Scientist: A phenylalanine juts from a long loop of the bacterial heat-shock protein Hsp20, offering an aromatic surface to a binder. We have that target and a 94-residue helical minibinder.

Target: MPYIRIRFGKESRWAIPGHMPKDVLHLFQSDREEGLRVWQPHMDMYETVDEIMLLVEIAGVCREDLHLEVSSDTVTVSGQRSETPLEGSARFRLAEIPFGPFERSISLPVPVDAEHARATFSNGLLIIRMAKKPLDRVHRVRIQHHT

Starting binder: SLEELLSPEERKELEKAKKEVLKALKVMKKYADKAKKNGKYRPQGGLGNAPLLGRFLADNAPEDAKIFEKQSKIVEKNTKILEKLVKKIKKKLQ

In silico complex, binder last:
């Protein structure tokens, strides 16, 4: 069963407001502000005759912290990227890499066969392959001649 | 309506905890925006990167880091209060 895992940060002295449990987050209705947003992985979408393929960049994410939901018209990638432990003497000079929870949903250009979607995760790339579905069923009717 | 399952004292506690979280988040956002201005702190996402921002501030603006840490602890404390209250609501729904 797919899971969404929400974690407070590692044993840091800093609290992680964006990591509130989802049931607690529901208490904050119209004040769901920028401070509670999670980061969104970059992704590319490819379309061939038979398939839709997504490439999602999530280097440093463990498979256990990765969640994938596929429907006929939507893909949602979510999870958490833990910070890399740094030595106590190290000082930040530039900080661009997002850590903590992430989530991104994308609408698909054509319906897909969600039940047989295939995903691989290697070298920091999540690759999702989804076969297209026919938009409508076409029933061929044979015209029989009778004697 | 789910809050109706809490006692009046518990509802007051819930509203106070929510208020404390929202106030702390506003302050933390100001420091996140300040850190972004010099171009050296740029991760996307909201305060989900608060541990990273906290460490960045400690290295580059230690007075700001103290204020940010204080607010983060207020959020953490009140989130625990809210978790307890949500557990009580869930238990009564069973």

That phenylalanine is the target's F92. How does the binder meet it?

Colleague: Its second helix covers F92, its central loop runs along the target's A95 to P98, and its first and third helices flank the target's V24, L27 and F28. Every structure and binding outcome here is computed, not measured.

Scientist: Each round alters the best binder so far, the template. What does G46→D/N49→L do?

Colleague: Predicted binding is about unchanged, so neither replacement is kept. In the loop, D46 gains a salt bridge and backbone hydrogen bonds with the target's R37. In the second helix, L49 still touches the target's P98 and F99 but cannot hydrogen-bond to F99's backbone as asparagine does. Gain and loss may cancel.

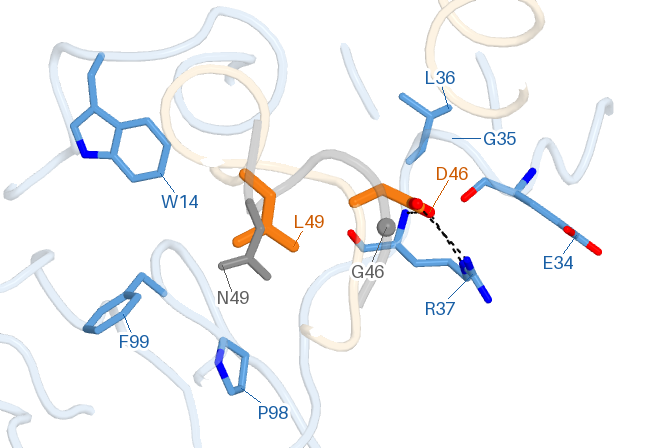
G46→D/N49→L near target R37, P98 and F99, with old side chains gray, new ones orange and target residues blue. Each close-up shows one of several predicted models, with close polar atoms joined by dashes; the description keeps to bonds found in a majority of the models.

Scientist: And L2→E/N49→Q/G54→Q?

Colleague: Predicted affinity increases, and this becomes the template. Q49 keeps an amide and the hydrogen bond to the target's F99. Neither E2, near the binder's tip, nor Q54 makes steady target contact. Glutamine may stabilize the second helix better than glycine, but the contacts don't explain the gain.

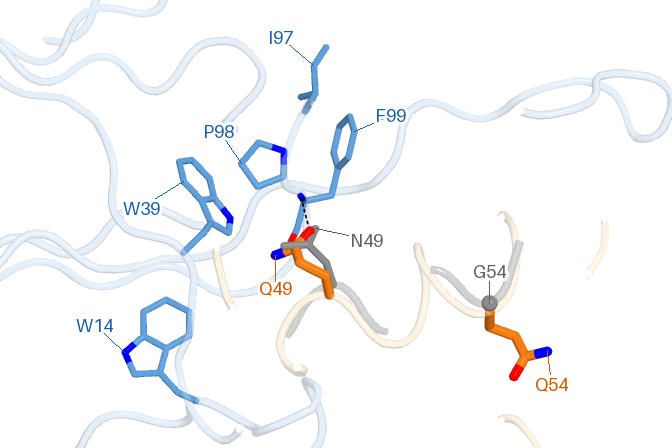
N49→Q and G54→Q with target W14, P98 and F99.

Scientist: What about G45→D/L47→Q, where the loop enters the second helix?

Colleague: It comes out behind in the prediction. The binder's L47 lies against the target's G35 and shares a backbone hydrogen bond with it; Q47 loses both. D45 reaches the target's H42, but the binder's P43 leaves the target's E96 and P98, suggesting a displaced loop.

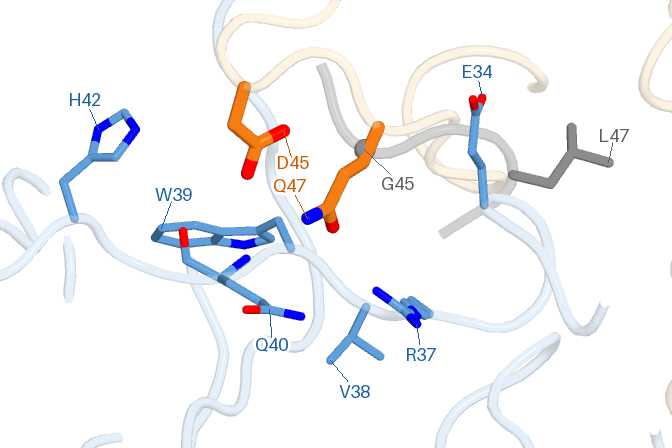
G45→D/L47→Q near target R37, W39 and H42, with the old binder laid onto the new pose.

Scientist: Next, A50→V/F56→A/T79→S?

Colleague: Predicted binding is weaker, with no reliable placement of the binder. In the template, A50 touches the target's P17, F56 covers its F92 and A95, and T79, in the third helix, meets its M20. Removing the aromatic ring is a plausible cause, though not an isolated one.

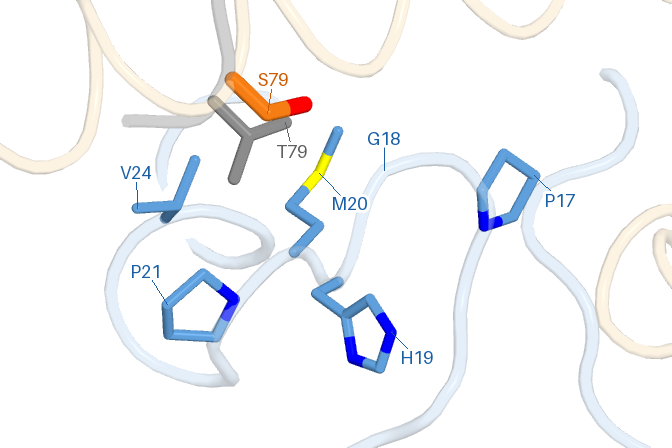
T79→S near target M20, P21 and V24.

Scientist: How does Q44→E/T79→M fare?

Colleague: Predicted affinity holds steady, and the template stays. The loop's E44 loses glutamine's hydrogen bond to the backbone of the target's Q40 and only grazes its W39 and P98. M79 preserves contact with the target's M20, so a long, flexible side chain seems to fit there.

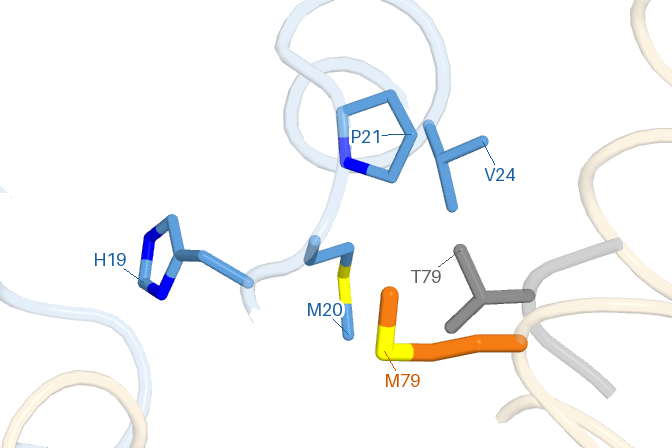
T79→M beside target M20 and V24.

Scientist: And L14→I/A50→I/R55→N?

Colleague: Predicted affinity falls sharply, and the binding arrangement becomes uncertain. The binder's R55 pairs with the target's E83 and rests on F92; asparagine lacks that charge and reach. Isoleucine at 50 might also crowd the target's P17, while L14, in the first helix, only brushes its L27.

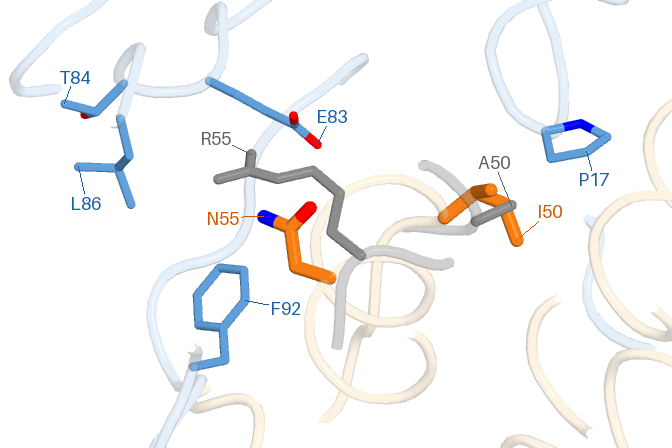
A50→I and R55→N laid onto the earlier design's pose, near target P17, E83 and F92.

Scientist: What happens with E3→D/F68→H?

Colleague: The pair is predicted to boost binding, and both join the template. Neither D3 near the tip nor H68 in the third helix steadily touches the target. Elsewhere, the binder's G46 gains a backbone hydrogen bond with the target's R37, and P43 reaches its I97. Any effect seems indirect.

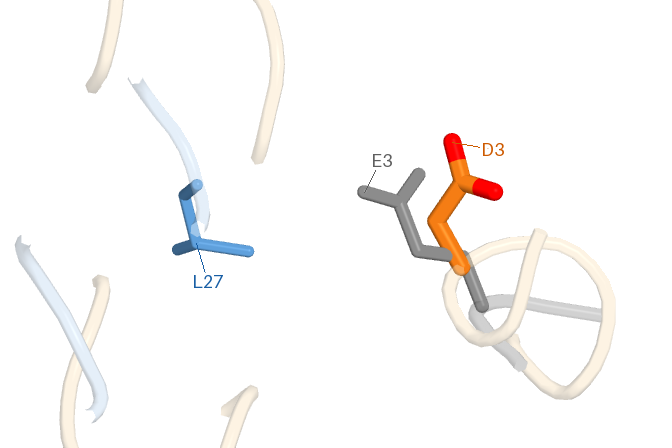
E3→D with target L27.

Scientist: Then K18→T/K26→N/K90→R?

Colleague: Predicted binding is much weaker, without a trustworthy pose. The first helix's K18 lies across the target's L27 and F28 and hydrogen-bonds to L27's backbone, a span threonine probably cannot cover. K26 hardly meets the target, and arginine retains the charge with which K90, in the third helix, pairs with the target's D23.

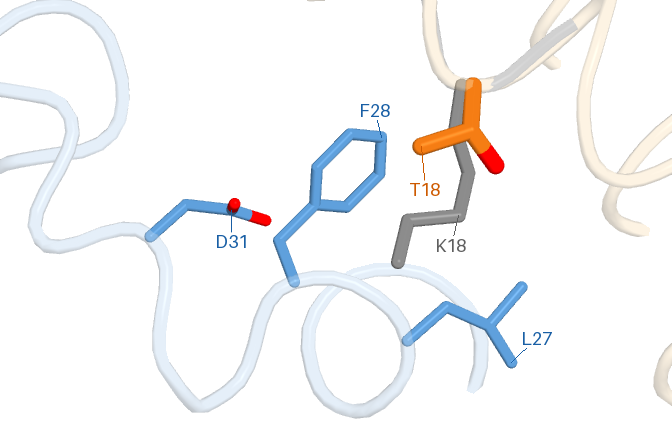
K18→T laid onto the earlier design's pose, near target L27 and F28.

Scientist: What of L25→I/D59→E?

Colleague: Predicted affinity decreases. I25, in the first helix, still meets the target's E33, G35 and L36, and E59, in the second, keeps its contact with R91 and hydrogen bond to F92's backbone. However, the binder's Y41 and F56 lose the target's A95, and L52 loses its F99. Small shape changes may disturb neighboring packing.

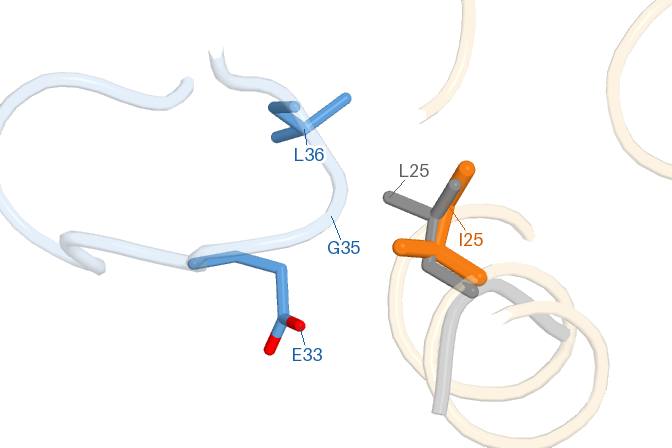
L25→I beside target E33, G35 and L36.

Scientist: And L25→F/P51→T?

Colleague: This is predicted to diminish binding. Despite its size, F25 touches only L36 of leucine's three target partners. In the second helix, T51 gives up proline's contact with the target's P17. Both may fit their surroundings less closely.

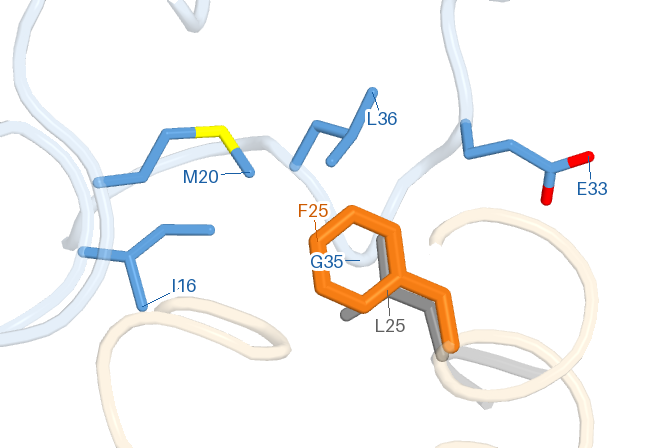
L25→F near target E33, G35 and L36.

Scientist: How about Y41→D/T79→L?

Colleague: It comes out far behind in the prediction, with no dependable pose. The loop's Y41 rests on the target's A95, a nonpolar contact that suits aspartate poorly. T79 only skims the target's M20, P21 and V24 in this template. Methionine seemed acceptable there, so bulk alone is an unlikely cause, though leucine's branching could matter.

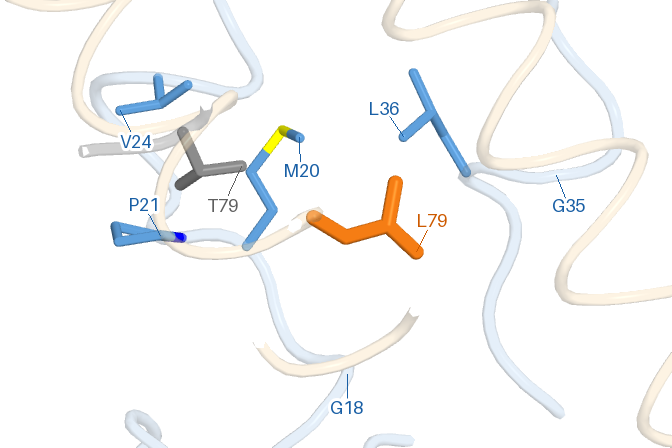
T79→L laid onto the earlier design's pose, near target M20, P21 and V24.

Scientist: What if P51→T/D59→E are combined?

Colleague: Predicted affinity drops steeply. T51 scarcely reaches the target's P17, and E59 still touches its R91 but now loses the hydrogen bond to F92's backbone. The binder's L52 and F56 again lose the target's F99 and A95. Proline and the shorter aspartate may together help seat this helix.

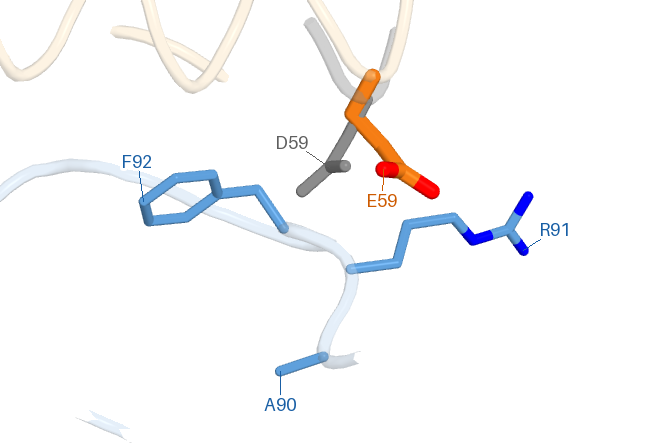
D59→E beside target R91 and F92.

Scientist: And K29→N/R42→Y?

Colleague: Predicted binding is weaker. Short, neutral N29 forfeits the first helix's salt bridge to the target's E34. The loop's Y42 keeps the backbone hydrogen bond with the target's A95 and the contact with E96. The lost charge pair is the likelier cause, although neighboring loop contacts also slip.

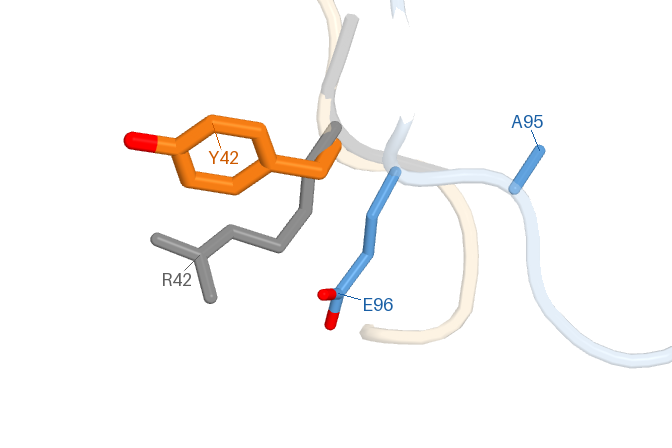
R42→Y beside target A95 and E96.

Scientist: What does K40→M/L82→E give?

Colleague: Predicted affinity falls a long way, leaving the pose unresolved. The loop's K40 bonds to the target's A95 through its backbone, which methionine could also do. The third helix's L82 nestles among the target's V24, L27 and F28, where burying a charge would probably be costly.

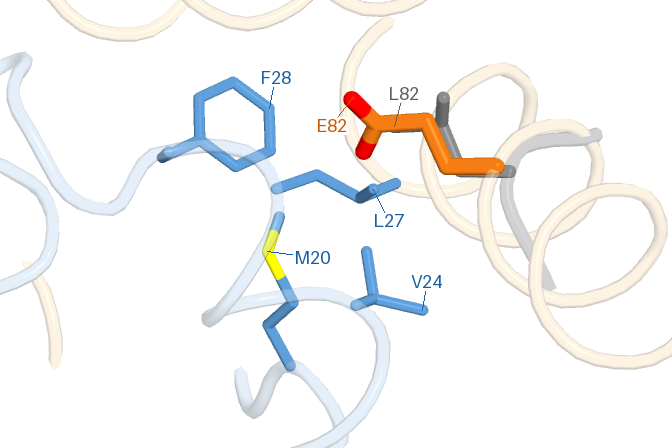
L82→E laid onto the earlier design's pose, near target V24, L27 and F28.

Scientist: And R42→H/F56→V/L82→F?

Colleague: Again, predicted binding is far weaker, and no pose is convincing. Valine offers less surface for the target's F92 and A95, and phenylalanine might overfill the space beside its V24, L27 and F28. Histidine could keep R42's backbone bond to A95. Their effects cannot be separated.

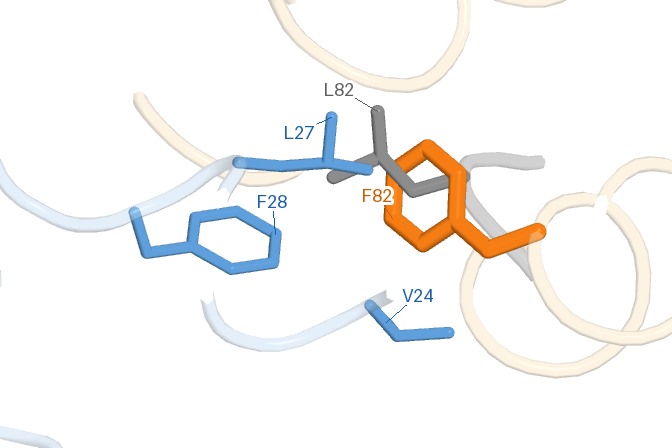
L82→F with target V24, L27 and F28.

Scientist: What about E69→K/K90→R, both in the third helix?

Colleague: Predicted affinity rises, and the template takes both. R90 keeps the salt bridge to the target's D23, while position 69 has no steady partner before or after. The binder's P51, F56 and D59 gain contacts with the target's H19, L94 and F92, respectively, for unclear reasons. This also suggests that K18→T or K26→N caused the earlier setback involving R90.

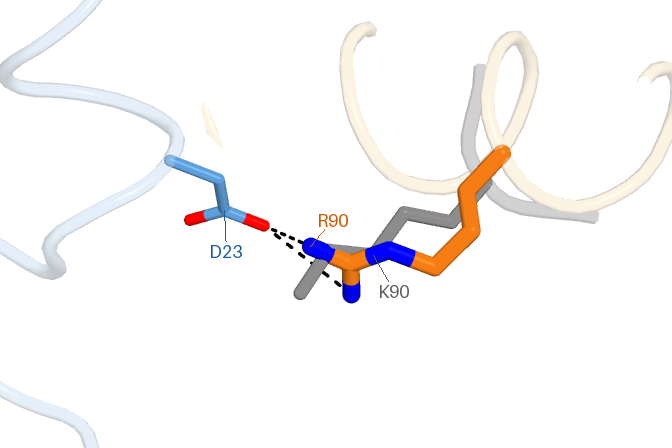
K90→R beside target D23.

Scientist: And G39→R/F56→M?

Colleague: These are predicted to diminish binding greatly, and the pose shifts. The loop's R39, like glycine, only grazes the target's L94. M56 retains the target's F92 but loses L94 and A95, suggesting that a flexible chain cannot match the broad ring. The binder's K29 also loses its salt bridge to the target's E34.

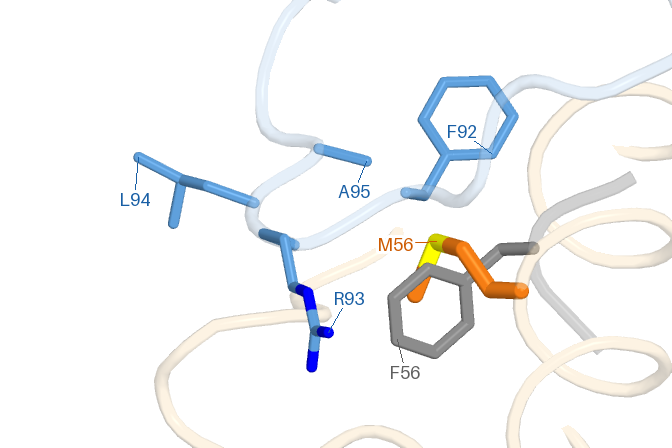
F56→M near target F92, L94 and A95.

Scientist: Which design is best overall?

Colleague: The one carrying L2→E/E3→D/N49→Q/G54→Q/F68→H/E69→K/K90→R. Its predicted binding is far stronger than the starting binder's, with a confidently modelled interface.

Final binder: SEDELLSPEERKELEKAKKEVLKALKVMKKYADKAKKNGKYRPQGGLGQAPLLQRFLADNAPEDAKIHKKQSKIVEKNTKILEKLVKKIRKKLQ

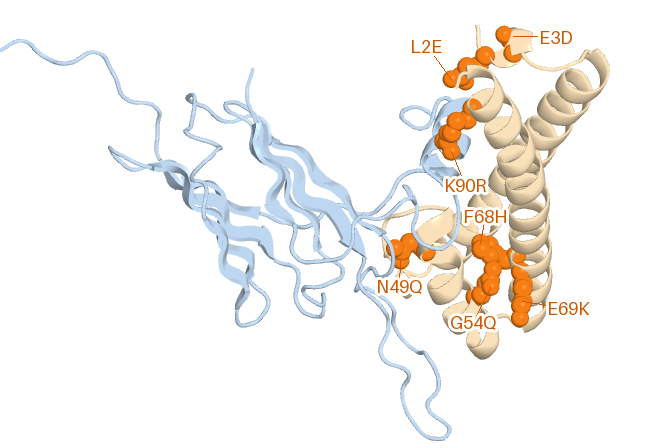
The final complex, with the target pale blue, the binder pale orange and side chains that differ from the start as orange spheres.

Scientist: So what does this target want?

Colleague: The predictions favor an aromatic ring at binder position 56 over the target's F92, L94 and A95, with Y41 also on A95. They favor leucine at 82 and a long lysine at 18 against the target's L27 and F28, and leucines at 25 and 47 by its G35. Positive side chains at binder positions 29, 55 and 90 complement the target's E34, E83 and D23. Backbone hydrogen bonds tie the binder's loop to the target's R37 and A95, while Q49 and D59 reach the backbone of its F99 and F92.

They disfavor losing the ring at 56, putting charge on nonpolar patches, shortening those positive side chains, and replacing P51 or adding bulk at 50. Because replacements always come in groups, each preference remains an inference.